Designing a nanobody against a DUF5666 domain-containing protein

An exposed strand poses a double chemical problem: its backbone needs hydrogen bond partners in place of water, while its mixed polar and nonpolar side chains need neighbours that fit. Such a strand, flanked by loops, formed the site on this target, a DUF5666 domain-containing protein from an unclassified Brevundimonas. All structures were predicted, and effects on binding were computed from their interfaces rather than measured.

Target sequence: MTLRFGPAAFAFGAVAVVATAAAAHHGWSSYDAERTMRPTAQVIESSWGSPHGAIVIAIDGQRWDVVLAPVTRMQTRGLAQADIAVGRTVTVEGYPRRDGTREIRAERIIAGDKTVELR

Starting nanobody: QVQLVESGGGVVQPGRSLRLSCAASGSISSIFYMGWYRQAPGKQRELVASILVSDGSTNYADSVKGRFTISRDNSKNTMYLQMNSLKPEDTAVYYCYALALRAYSPQYQSADIYWGQGTQVTVSS

Here is the predicted structure of the unmutated complex.
Amino acid sequence: MTLRFGPAAFAFGAVAVVATAAAAHHGWSSYDAERTMRPTAQVIESSWGSPHGAIVIAIDGQRWDVVLAPVTRMQTRGLAQADIAVGRTVTVEGYPRRDGTREIRAERIIAGDKTVELR
Amino acid sequence: QVQLVESGGGVVQPGRSLRLSCAASGSISSIFYMGWYRQAPGKQRELVASILVSDGSTNYADSVKGRFTISRDNSKNTMYLQMNSLKPEDTAVYYCYALALRAYSPQYQSADIYWGQGTQVTVSS
């Protein structure tokens, strides 16, 4: 199973048409900031690359995508790639998608004794 | 594919012990992490204990520390949960859980999740 950020149909949706895709690049408005989530869970997928880092965490048998930050921002703020390796337990604080997709945009991540601000 | 089969659940009085087993079969060579979750009626599923295959390091929920012990027999591909000093609040369905490594590269890693069917533990007088 490959890592997904939920865009297969969407990106394909080319709906790229979609000026809305550009609006999604501004990011935070598609997430519900009034519903803060703070799960502690195991990393089951981990991507360290452009345009941003990402993980998938397992919450009660459900896969949740987590959007992190650009690698340079994360590195500057003290997050190492190993901190989010598969098998590591992390706490993510962030907001779910308004549309009900199992995806969190993270404001911060807690890995070991580090708290790294991502916004 | 990996199959996980739990056994050892039952009905016991408070203060007694049970030992749960989880036998793994199938494509088990890529399993790197195993554990136990439990779900009581009306509650969310919660991690109870876990064990890392590579070095045997363990982790426990605070509510079970000192009472429960997770262990693994590598030669039989079987994980155990010894549950001592059982309390009514330990009543739940207990699920075996495993992570199997699927992909690993410098920029990308992924694992598959496997669950057992669950075994009921009931602690009541």

In the starting model, the binder's CDR3 loop ran alongside the strand, with Q107, Q109 and A111 pairing backbone to backbone with target W48, S46 and I44, respectively. This design was the first template, meaning the best design so far, on which mutations were made.

Trial 1. The predicted binding call for P to A at position 106 was no change. This CDR3 residue hydrogen bonded to target Q81 through its backbone, which alanine also supplied. The binder shifted and its L99 lost contact with target I44. The template kept proline.

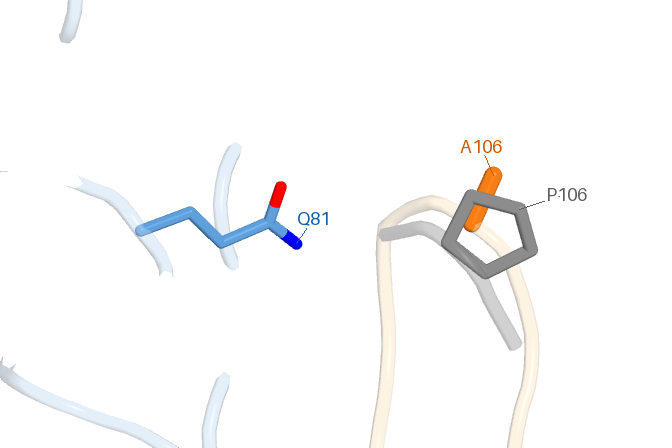
P to A at position 106 near target Q81, with the old side chain gray, the new one orange and target residues blue. Each close-up shows one of several predicted models, with close polar atoms joined by dashes; the text goes by what most predictions agree on, which may be fewer bonds.

Trial 2. Y to L at position 33 with Q to Y at position 109 probably impaired predicted binding. In the template, Y33 in CDR1 lay against target Q42 and hydrogen bonded to it, while binder Q109 touched target A85 and V86 and bonded to the latter's backbone. The variant could not be placed reliably and was dropped. Either mutation may have cost a polar contact.

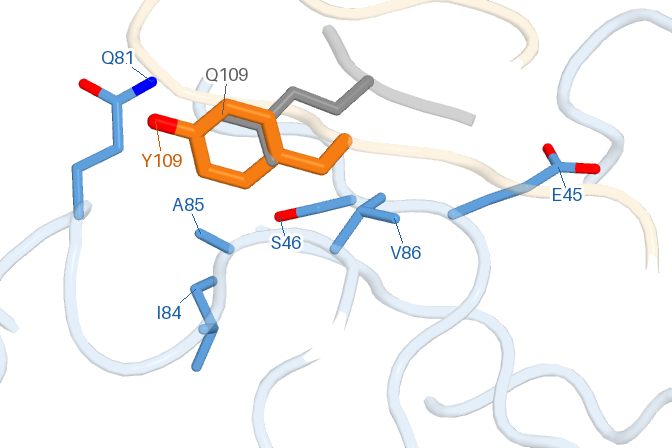
Q to Y at position 109, overlaid on the template's pose near target S46, A85 and V86.

Trial 3. Carrying L to N at position 99 and Y to L at position 108, the modelled complex appeared far less stable than the template. In CDR3, L99 had rested on target Q42 and I44, while Y108 had covered target S47 and hydrogen bonded to target E45. No dependable pose emerged, so lost nonpolar or aromatic packing was only a possible cause. Neither mutation was kept.

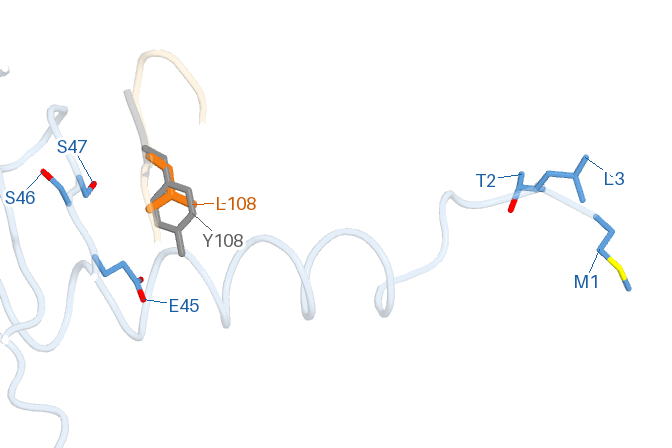
Y to L at position 108 near target E45, S46 and S47.

Trial 4. As a variant of the template, L to R at position 99 with Q to M at position 107 was predicted to be a much weaker binder. Its placement was uncertain, and it was discarded. Binder Q107 had held target W48 through backbone atoms that methionine also has, so suspicion fell more on the charged arginine beside nonpolar target I44.

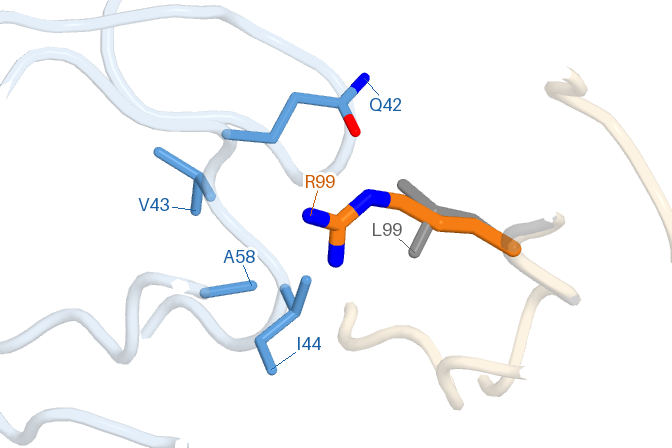
L to R at position 99, overlaid on the template's pose near target Q42 and I44.

Trial 5. With A to W at position 111, the predicted complex seemed far more loosely bound. Alanine had sat where the binder's backbone paired with target I44. The variant found no convincing arrangement, suggesting that a bulky indole could not fit while the backbones stayed close. Alanine remained.

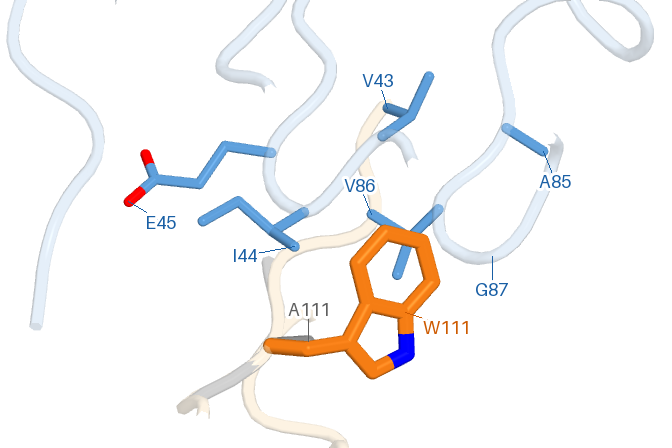
A to W at position 111, overlaid on the template's pose near target I44 and V86.

Trial 6. The computed binding call for L to Q at position 99 with Y to F at position 108 was a large loss. The pair put a polar amide where leucine had met target I44 and removed the hydroxyl that had bonded to target E45. Without a trustworthy structure, either could have been responsible, and the template stood.

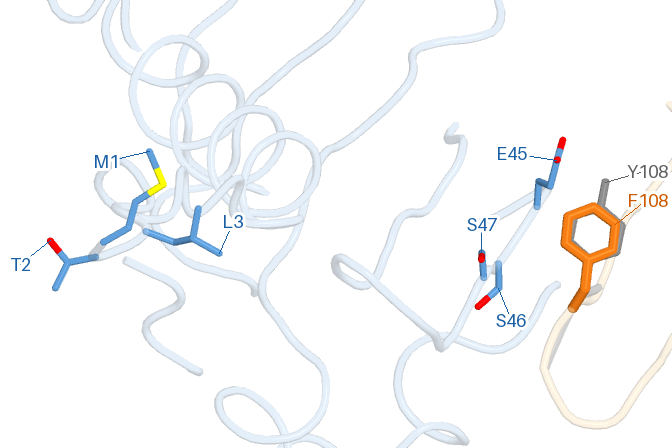
Y to F at position 108 near target E45, S46 and S47.

Trial 7. L to F at position 52 with A to G at position 103 probably impaired binding severely, according to the prediction. Neither L52 in CDR2 nor A103 in CDR3 had touched the target consistently, and the variant's pose was unresolved, so contacts did not explain the result. Both mutations were dropped.

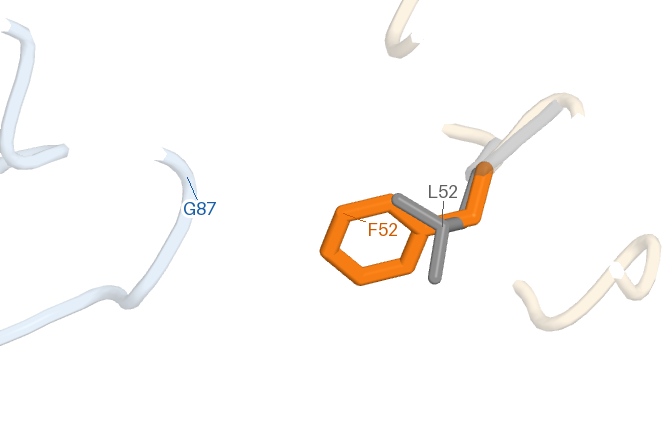
L to F at position 52, overlaid on the template's pose near target G87.

Trial 8. Carrying R to Y at position 102 and A to F at position 111, the modelled complex appeared much less stable than the template. Binder R102 had made no lasting target contact, whereas A111 had paired with target I44. The variant had no reliable placement and was set aside. Crowding at position 111 would agree with trial 5, although losing arginine may also have mattered.

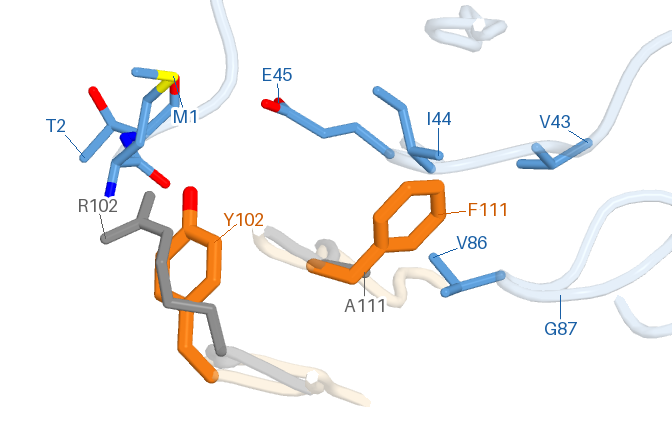
R to Y at position 102 and A to F at position 111, overlaid on the template's pose near target I44, E45 and V86.

Trial 9. As a variant of the template, Y to A at position 33 was a stronger predicted binder. Alanine gave up tyrosine's hydrogen bond to target Q42 and only grazed that residue, but the binder shifted. Its framework residues Q44 and R45 reached target D60, through packing and a backbone hydrogen bond respectively, and its L47 met target T40. Removing the ring may have allowed a broader fit that outweighed binder L99 leaving target I44. This variant became the template.

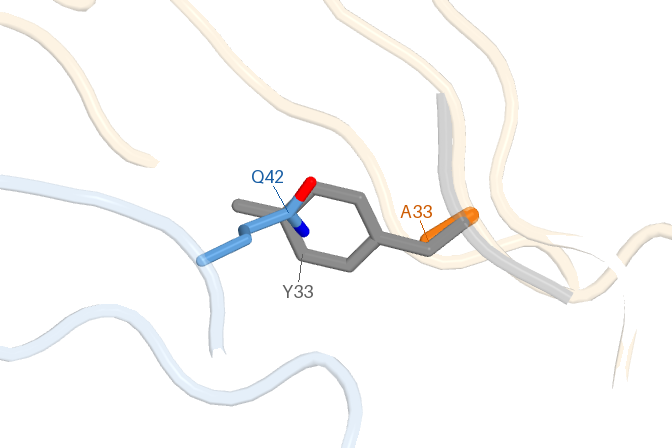
Y to A at position 33 near target Q42, with the old binder overlaid on the new pose.

Trial 10. With Q to G at position 107 and Y to F at position 108, the predicted complex seemed more tightly bound. Glycine preserved the backbone pairing with target W48, and phenylalanine still lay against target E45 and S47, though without the hydrogen bond to E45. No new contact explained the gain, but the hydroxyl appeared dispensable, pointing toward position 99 as the trouble in trial 6. Both mutations entered the template.

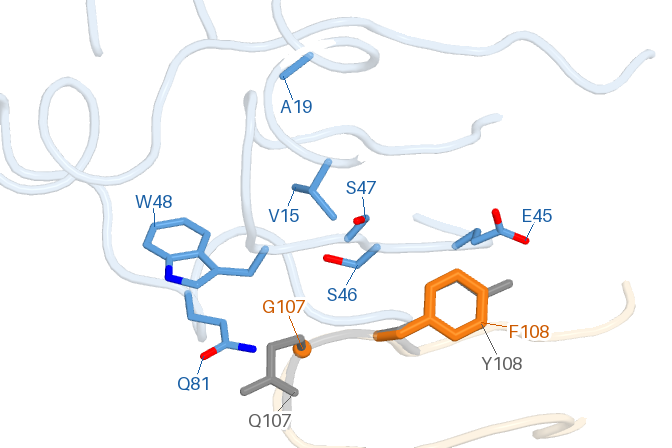
Q to G at position 107 and Y to F at position 108 near target E45, S47 and W48.

Trial 11. The predicted binding call for G to H at position 107 with A to W at position 111 was a large loss. Both positions had paired with the target backbone, and alanine had also nestled against target I44. No credible pose was found, and the pair was rejected. Tryptophan had been harmful alone, making it the likelier cause.

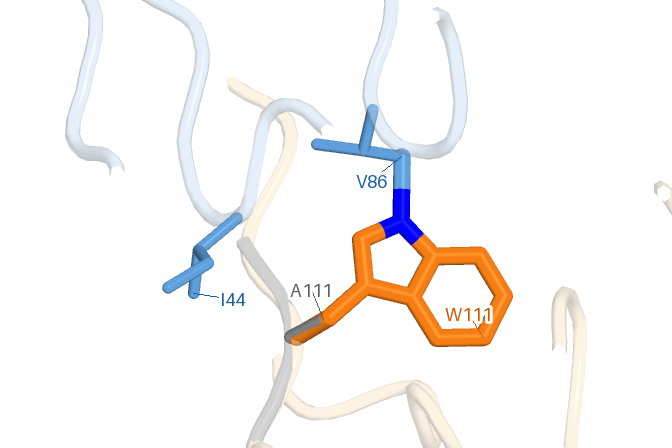
A to W at position 111 near target I44 and V86.

Trial 12. L to I at position 99 with F to W at position 108 probably impaired modelled binding greatly. Isoleucine still touched target Q42, while tryptophan kept the packing on target E45 and S47 and added a hydrogen bond to E45. Elsewhere, binder A33 and L52 gained contact with target G87 and R88, but framework R45, L47 and W115 lost their packing against target D60, A41 and G61. Those distant losses may have outweighed the gains, and the template was retained.

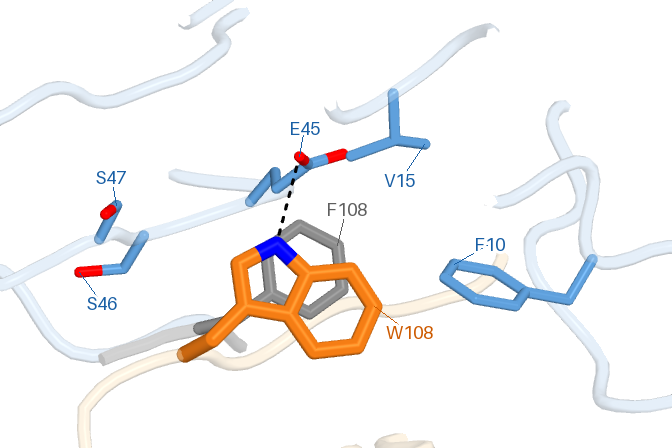
F to W at position 108 near target E45 and S47, with the old binder overlaid on the new pose.

Trial 13. Carrying F to W at position 32 and S to A at position 110, the modelled complex appeared more stable than the template. In CDR1, phenylalanine had touched target V86 and G87; tryptophan, whose ring carries an NH donor, stayed on V86 and hydrogen bonded to its backbone. Alanine lay against target E45 as serine had. Binder L99 moved from target Q42 to I44, while binder F108 and A111 lost packing on target E45 and I44. The new bond was a plausible contributor, though neither mutation was tested alone. Both were carried forward.

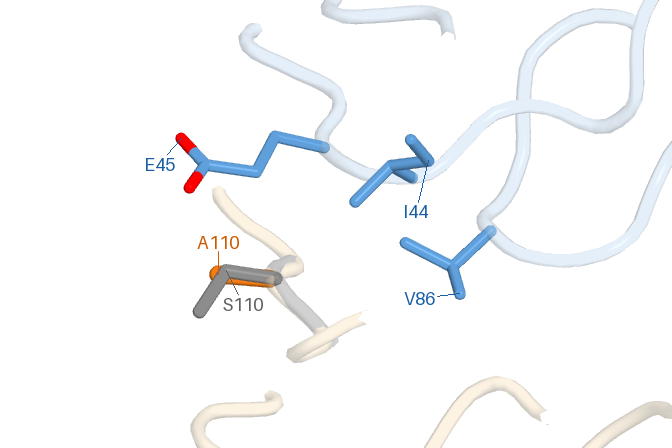
S to A at position 110 near target I44, E45 and V86.

Trial 14. As a variant of the template, W to L at position 32 with A to Y at position 33 was predicted to bind about equally well. Leucine lost the hydrogen bond to target V86 and scarcely reached it, while tyrosine settled on target Q42 and G87, which alanine had only brushed. Binder Y37 gained a hydrogen bond to the backbone of target Q42, and binder S50 lost its bond to target T89. These and other exchanges apparently cancelled, so the template was unchanged.

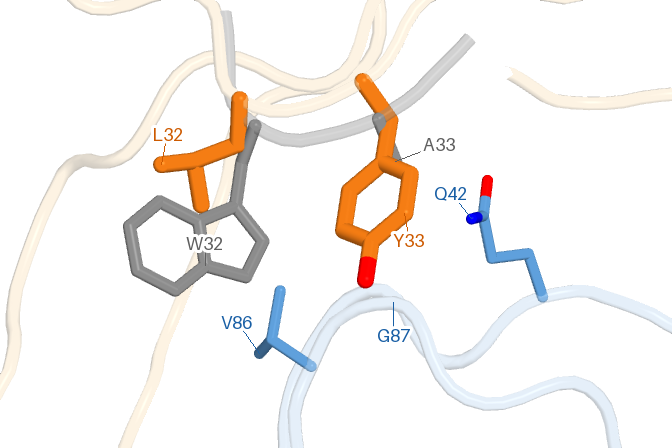
W to L at position 32 and A to Y at position 33 near target Q42, V86 and G87.

Trial 15. With L to R at position 52 and L to G at position 99, the predicted complex seemed far more loosely bound. The leucines had rested on target G87 and I44, respectively. The variant could not be positioned with confidence and was not kept. Adding charge at the first contact or removing the side chain at the second could have accounted for the loss.

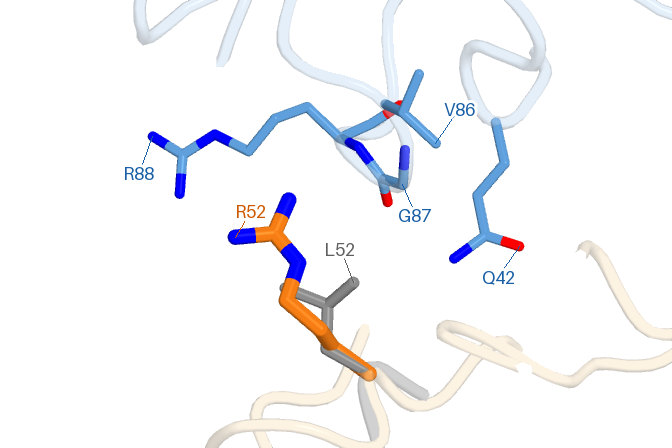
L to R at position 52, overlaid on the template's pose near target G87 and R88.

The best design came from trial 13 and was predicted to bind far better than the start, with a confidently modelled interface. It differed from the start by carrying W32, A33, G107, F108 and A110.

Final nanobody: QVQLVESGGGVVQPGRSLRLSCAASGSISSIWAMGWYRQAPGKQRELVASILVSDGSTNYADSVKGRFTISRDNSKNTMYLQMNSLKPEDTAVYYCYALALRAYSPGFQAADIYWGQGTQVTVSS

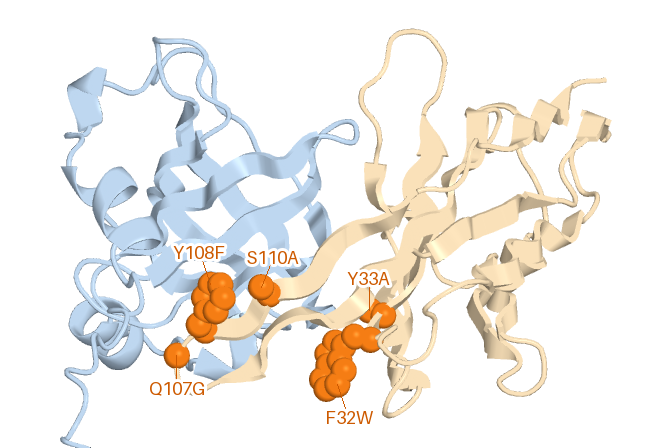
The whole final complex, with the target pale blue, the binder pale orange and side chains that differ from the start as orange spheres.

The predictions favored a binder whose positions 107, 109 and 111 paired with the backbone of target W48, S46 and I44. Along that stretch they favored glycine at 107 together with phenylalanine at 108 over target S47, glutamine at 109 reaching target V86, and a small residue at 111. Binder L99 and I113 gave target I44 nonpolar cover, while binder Y97 hydrogen bonded to target Q42 and binder R102 formed a salt bridge with target E45, despite lying near target R63.

Around this core, the predictions favored tryptophan at 32 against target V86, introduced with alanine at 110. Alanine at 33 came with framework contacts to target T40 and D60, although tyrosine was tolerated there beside leucine at 32. The clearest thing to avoid was an aromatic side chain at 111. Replacing binder L99 also looked risky: every variant that did so, even with isoleucine, had much weaker predicted binding, though each carried a second mutation.